# Antibody variants against small ubiquitin-related modifier

Target, small ubiquitin-related modifier: MAEEKPKEGVKTENDHINLKVAGQDGSVVQFKINRHTPLSKLMKAYCERQGLSMRQIRFRFDGQPINETDTPAQLATEDDDTIVVFQQQT

Starting antibody Fv, with heavy chain (HC) and light chain (LC) each numbered sequentially: VH: QVQLVQSGAEVKKPGASVKVSCKASGYTSTKYWINWVRQAPRQGLEWMGMILPVSGATRYAQKFKDRVTMTRDTSTSTVYMELSSLRSEDTAVYYCARSEPIGGGYQSLKYWGQGTLVTVSS VL: DIVMTQTPLSLSVTPGQPASISCRSSESLYLYDGLHALYWYLHKPGQPPQLLIYLASKRASGVPDRFSGSGSGTDFTLKISRVEAEDVGVYYCMQDLDLPPTFGGGTKVEIK

The predicted pose of the binder on its target:
């Protein structure tokens, strides 16, 4: 007697993680992003939300600048990790 | 204590490739970037690129992008730098160095390997 | 790439006398709150490079207090208040504001 498999509806594990973006003023903004999505999308969304220019800020993770094509998977970020933002003065 | 031990000196002819290894000990995390920096005779220090062992992610200086490949073997705690199409000007001491997070989103190169001399001569 | 220019190319110093090394960057290295992405390394003969100063002015652990860093924007200085025989080597500034990190051309310090 073959046992019937459970109905398909079992969701695969979510590939999204939550990342925090911390400003030098103590502010924290949280983003949910797919682990394979370029972090440039998060950086652009942060700048739009904060009213900042991408040219005037730097993003760093674990002491390294973030390249536009880097993904959470490539940098080995984990849920609730923090990206630090530095505002470049003119 | 953190140690980075590199493979021994190499002599190569122009057009060949060289692969230098850097074995890490004294720590277990694979989330530290390993940088490669070289110094040619009577020249300054020159950054070539870096690799993050946990993911294999790499970043290369534009000058070397078409000739350098960095890889890792996490089971042996070793990273590799391979430079192809060697020229005499590639004669240098090659160093690996671990990035050290120093808090607040900054880093430094605190731990260095002993260096590997690569000589390229016809 | 950010170009780093060091002067002088070499110094010959009587033991116990001060030394001063200049580093200029082609772009501002400012991060925030007065901090700059500027580092000083010493490369002694037969050894790998050694970190002396980070963030332009902070001494690395174990570095004697005769070493000090200063500067802002594009203009930075490393000072050695009293040069000792063990300070012989080539000093490099480095920036890591943008990839690739780049080094100055070096300043060789010798004892007279």

All structures and binding outcomes here were computed, not measured in experiments.

1. HC G104N + HC G105E was predicted to leave binding about the same. The two CDR-H3 glycines had only grazed the target, and neither replacement found a steady partner. HC Y106 gained packing against target G63, while HC Q107 lost its packing and LC Y32 lost a hydrogen bond to target Q24. The starting design remained the running best.

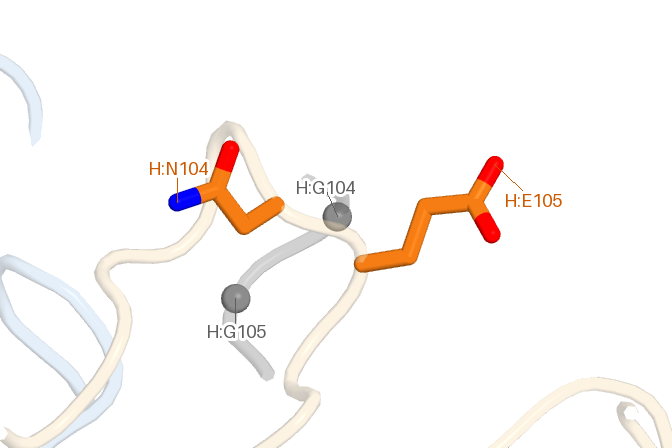
HC G104N + HC G105E, with the old binder laid onto the new pose, old side chains in gray and new in orange; target residues, blue in close-ups, are too distant to be drawn here. In every panel, a dashed line is a polar contact in that particular model; the description keeps to bonds found in a majority of the models.

2. LC Y32E was predicted to improve binding and became the running best. In CDR-L1, glutamate kept the tyrosine's packing against target Q24 and F86 but gave up its hydrogen bond to Q24. Elsewhere, the HC G105 backbone gained a hydrogen bond to target R60, and HC Q107 stopped packing against target Q64. The aromatic ring appeared dispensable, and the new backbone bond may have contributed to the gain.

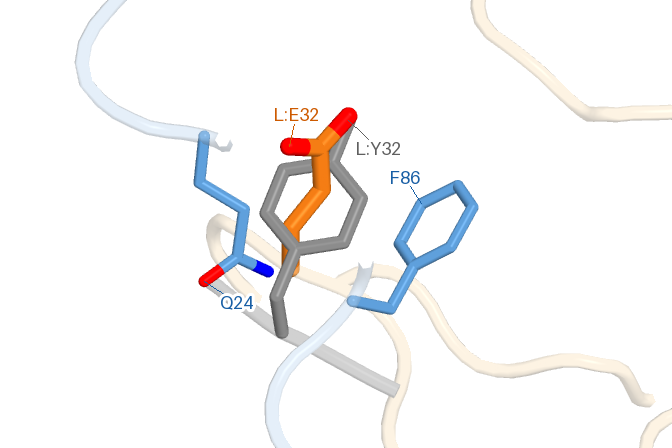
LC Y32E beside target Q24 and F86.

3. HC S99G + LC D98S was predicted to impair binding severely and was dropped. HC S99 had hydrogen-bonded to target Q64, and LC D98 had formed a salt bridge with target R58. Glycine has no hydroxyl and serine no charge, so two polar anchors were probably lost together. The variant could not be placed reliably on the target, leaving its contacts unknown, and neither mutation was tested alone.

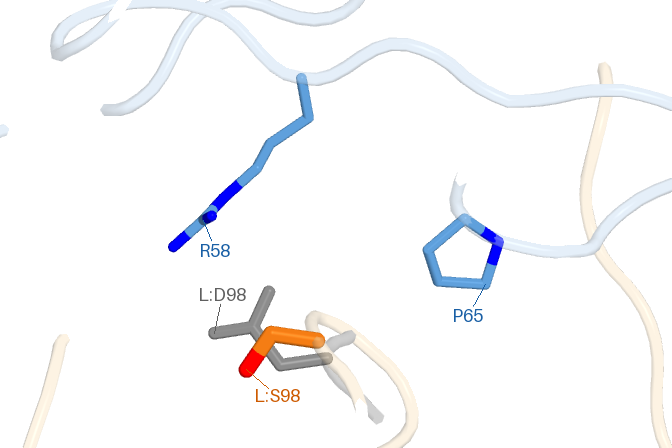
LC D98S with target R58 and P65.

4. With HC A57H, binding was predicted to improve, and the mutation joined LC Y32E in the running best. The CDR-H2 alanine had rested against target Q74. Histidine preserved that contact and added a hydrogen bond to target D70. Its ring can both pack and donate a hydrogen bond, which plausibly suited a site with a helix surface next to an acidic side chain.

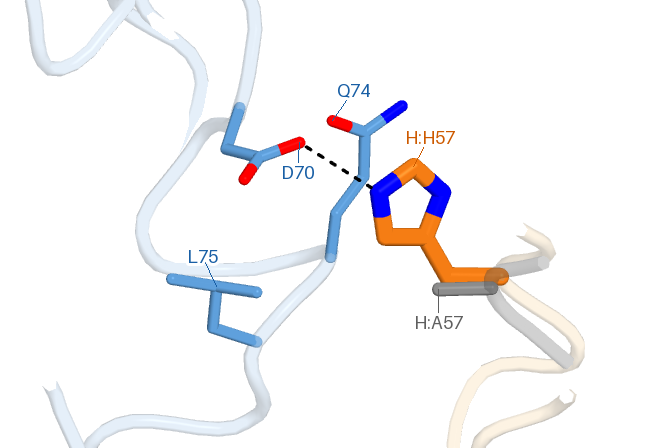
HC A57H with target D70, Q74 and L75.

5. At the same position, HC H57G was predicted to impair binding greatly. Glycine lost the hydrogen bond to target D70 and scarcely reached target Q74, and new packing between HC W33 and target L75 did not compensate. This single mutation supported the view that the side chain mattered, although glycine may also have loosened the loop. Histidine was retained.

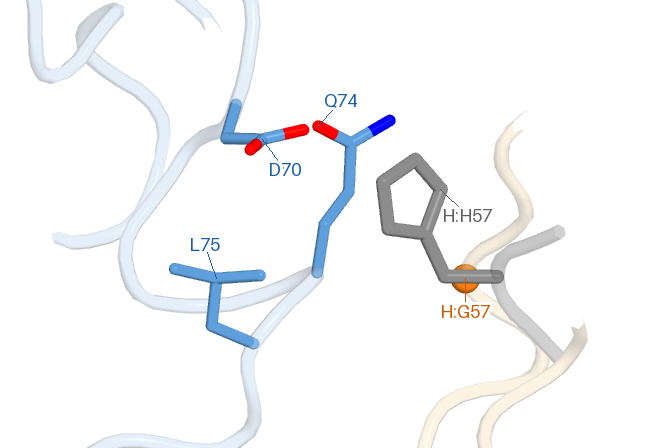
HC H57G with target D70, Q74 and L75.

6. HC Q107F was predicted to impair binding and was not kept. Both side chains at this CDR-H3 position packed against target G63 and Q64, and LC S28 even gained contacts with target Q89. The contacts therefore did not explain the decline. One possibility is that a bulky nonpolar ring suited this polar target loop less well than a flexible amide.

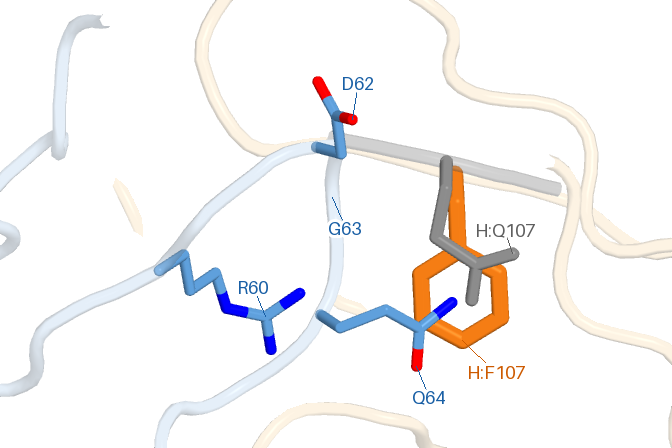
HC Q107F near target R60, D62, G63 and Q64.

7. The pair HC G104K + LC D33S was predicted to improve binding, and both mutations entered the running best. Where glycine had only brushed the target, HC K104 packed against target T82 and made a backbone-to-backbone hydrogen bond with target G63. LC S33 lost the aspartate's faint contact with target Q24, and HC M50 no longer packed against target Q64. The lysine's contacts offered a plausible explanation, but this variant could not divide the credit between the two mutations.

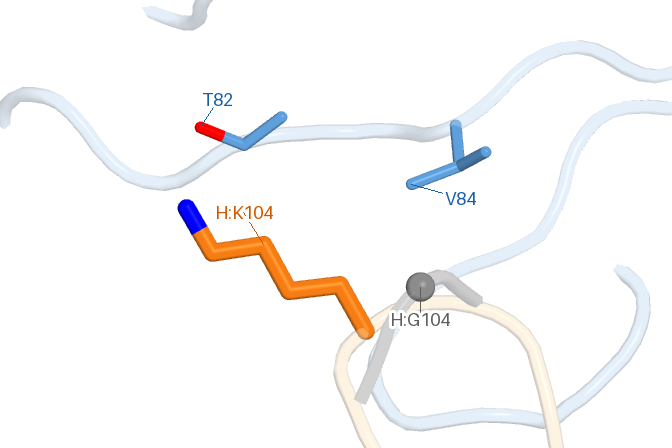
HC G104K beside target T82 and V84.

8. HC H57L + LC L31Y was predicted to impair binding, so the running best stood. Leucine still lay against target Q74 but could not hydrogen-bond to target D70. LC Y31 kept the contact with target F86, adding packing against target R60 and a backbone hydrogen bond to target Q24. HC K31 and HC M50 gained packing, but HC Y106 lost its hold on target F86. Either the missing D70 bond or competition between the tyrosines may have outweighed the additions.

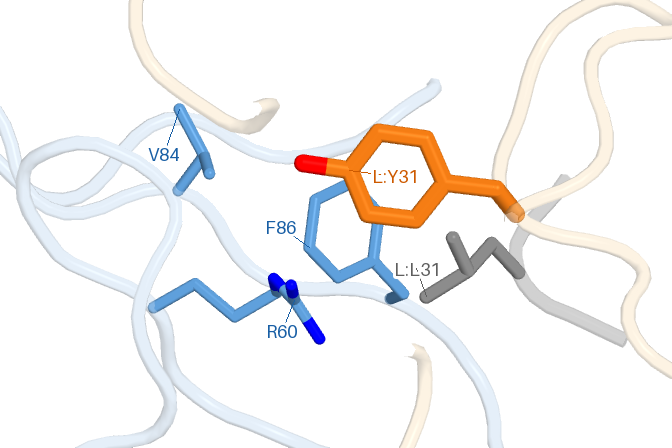
LC L31Y with target R60, V84 and F86.

9. HC Y106L + LC D98E was predicted to impair binding sharply and was discarded. Locally, little seemed lost: HC L106 still packed against target F86 and also reached target R60, while LC E98 kept the salt bridge to target R58. However, HC K104 lost its contacts with both target G63 and T82. The changes in shape and length may have shifted CDR-H3, though the effect could not be assigned to either mutation.

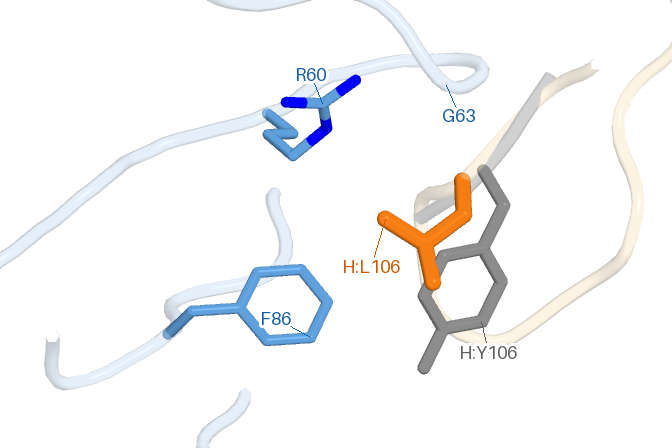
HC Y106L near target R60, G63 and F86.

10. Combining HC L52W + LC D98L was predicted to impair binding, and neither was carried forward. Tryptophan maintained the packing against target L75 and added a hydrogen bond to its backbone. LC L98 still touched target R58 but had no charge for a salt bridge, and HC K31 lost a hydrogen bond to the backbone of target A76. The missing charge pair was a likely cost, although the larger tryptophan could also have contributed.

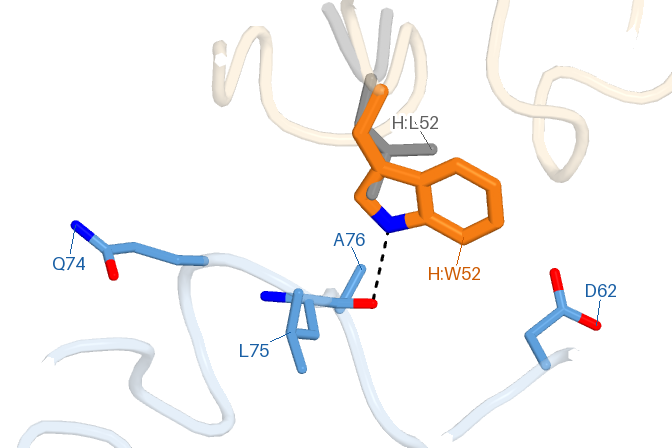
HC L52W with target D62, Q74, L75 and A76.

11. On its own, HC K104M was predicted to impair binding, so lysine stayed. Methionine only skimmed target V84 and F86, losing the packing against target T82 and the backbone bond with target G63. Since methionine is also long and flexible, reach alone seemed insufficient. Lysine's charged end may have favored a loop position that let the backbone bond form.

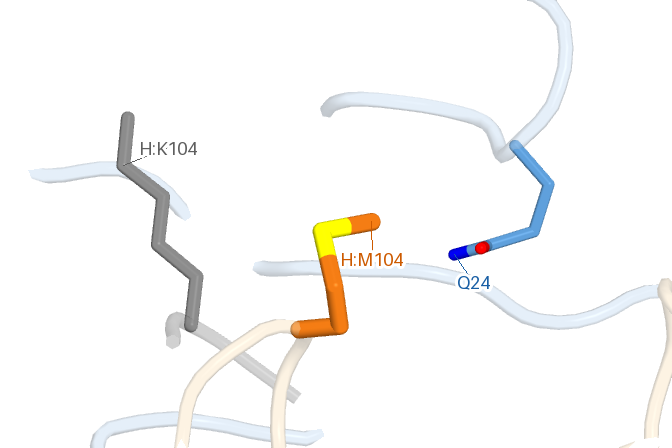
HC K104M near target Q24, with the old binder laid onto the new pose.

12. In CDR-L1, LC Y30Q was predicted to impair binding and was set aside. Glutamine retained the packing against target Q89 and added a backbone hydrogen bond to it, while LC S28 and LC E32 gained bonds to target Q88 and Q87, respectively. Meanwhile, HC K31 lost its bond to target A76, and HC K104 lost target G63 and T82. Closer engagement by the light chain apparently came at the heavy chain's expense.

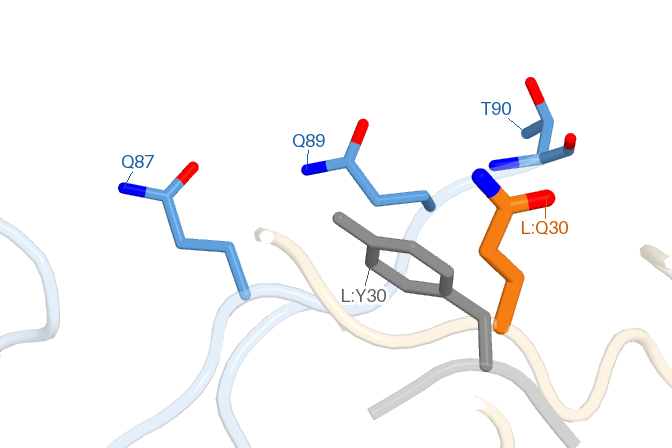
LC Y30Q beside target Q87, Q89 and T90.

13. HC S55E + LC L97E was predicted to impair binding, leaving the running best unchanged. LC E97 replaced packing against target R58 with a salt bridge and kept its backbone bond to target R60. HC E55 packed against target Q74 and A76 but lost serine's hydrogen bond to the Q74 backbone. A charged carboxylate cannot replace a hydroxyl as a donor, and the new salt bridge may have added little because LC D98 already paired with target R58. The two effects were not separated.

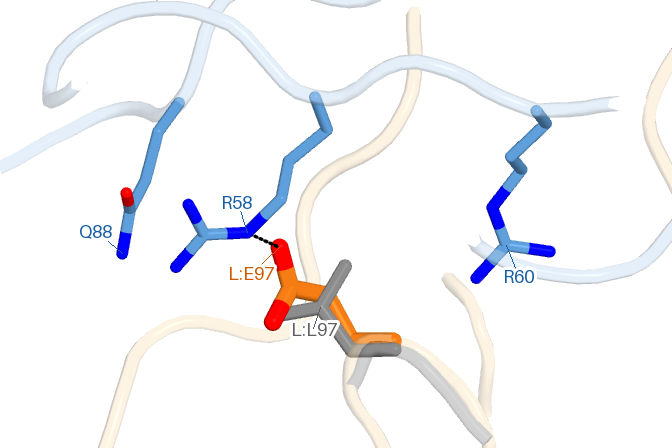
LC L97E with target R58, R60 and Q88.

14. LC L99G was predicted to make little difference to binding, and the running best kept its leucine. That CDR-L3 side chain had rested against target P65, whereas glycine made no lasting contact. This packing therefore seemed to contribute little, in contrast to the contacts lost when glycine replaced HC H57.

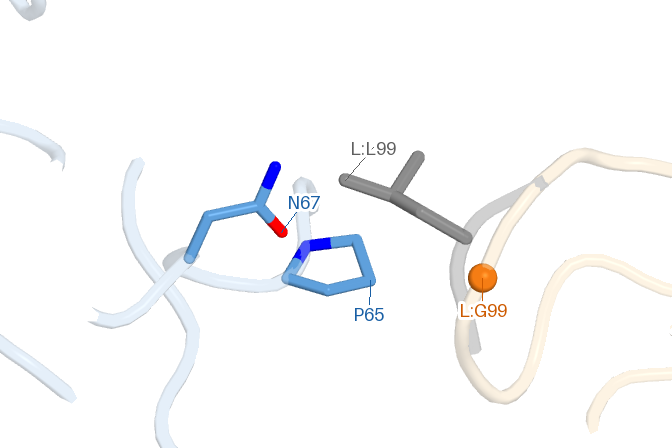
LC L99G near target P65 and N67.

15. HC K104L was predicted to impair binding and was not adopted. Leucine made only a glancing contact with target F86 and lost lysine's contacts with target G63 and T82. New contacts between LC E32 and target Q87 did not make up the difference. As with methionine, a nonpolar side chain seemed unable to hold this part of CDR-H3 in the same position.

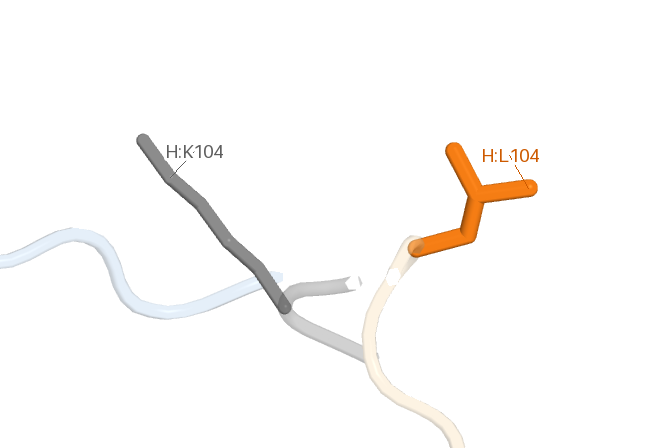
HC K104L, with the old binder laid onto the new pose and no target residue close enough to be drawn.

The overall best was variant 7, carrying HC A57H + HC G104K + LC Y32E + LC D33S. Together, these mutations were predicted to improve binding greatly over the starting design, and the interface was modelled with confidence.

Its sequence: VH: QVQLVQSGAEVKKPGASVKVSCKASGYTSTKYWINWVRQAPRQGLEWMGMILPVSGHTRYAQKFKDRVTMTRDTSTSTVYMELSSLRSEDTAVYYCARSEPIGKGYQSLKYWGQGTLVTVSS VL: DIVMTQTPLSLSVTPGQPASISCRSSESLYLESGLHALYWYLHKPGQPPQLLIYLASKRASGVPDRFSGSGSGTDFTLKISRVEAEDVGVYYCMQDLDLPPTFGGGTKVEIK

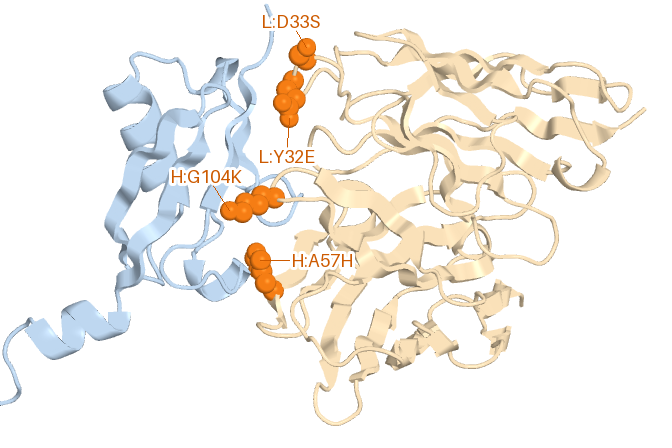
The whole final complex, with the target pale blue, the binder pale orange and the side chains that differ from the start as orange spheres.

Around target D70 and the Q74–L75 helix, the predictions favored packing combined with hydrogen-bond donors. Histidine was preferred at HC 57, alongside a small hydroxyl at HC S55, nonpolar packing from HC L52 and a salt bridge from HC R59. Nearby, HC K31 supplied a positive partner for target E78. In CDR-H3, lysine at HC 104 engaged target G63 and T82, and glutamine outperformed phenylalanine at HC 107. The best design also kept the HC S99 hydroxyl at target Q64 and the HC Y106 ring at target F86, though these were changed only in pairs.

On the light chain, the favored design met target R60 and R58 with the acidic LC D96 and LC D98, and placed tyrosine at LC 30 and glutamate at LC 32. The LC L99 side chain appeared optional. The predictions argued against glycine at HC 57, nonpolar replacements for HC K104 and, less certainly, any change to LC D98, which always came with a second mutation. More broadly, they favored preserving the heavy chain's hydrogen bonds to target G63 and D70 over adding contacts elsewhere.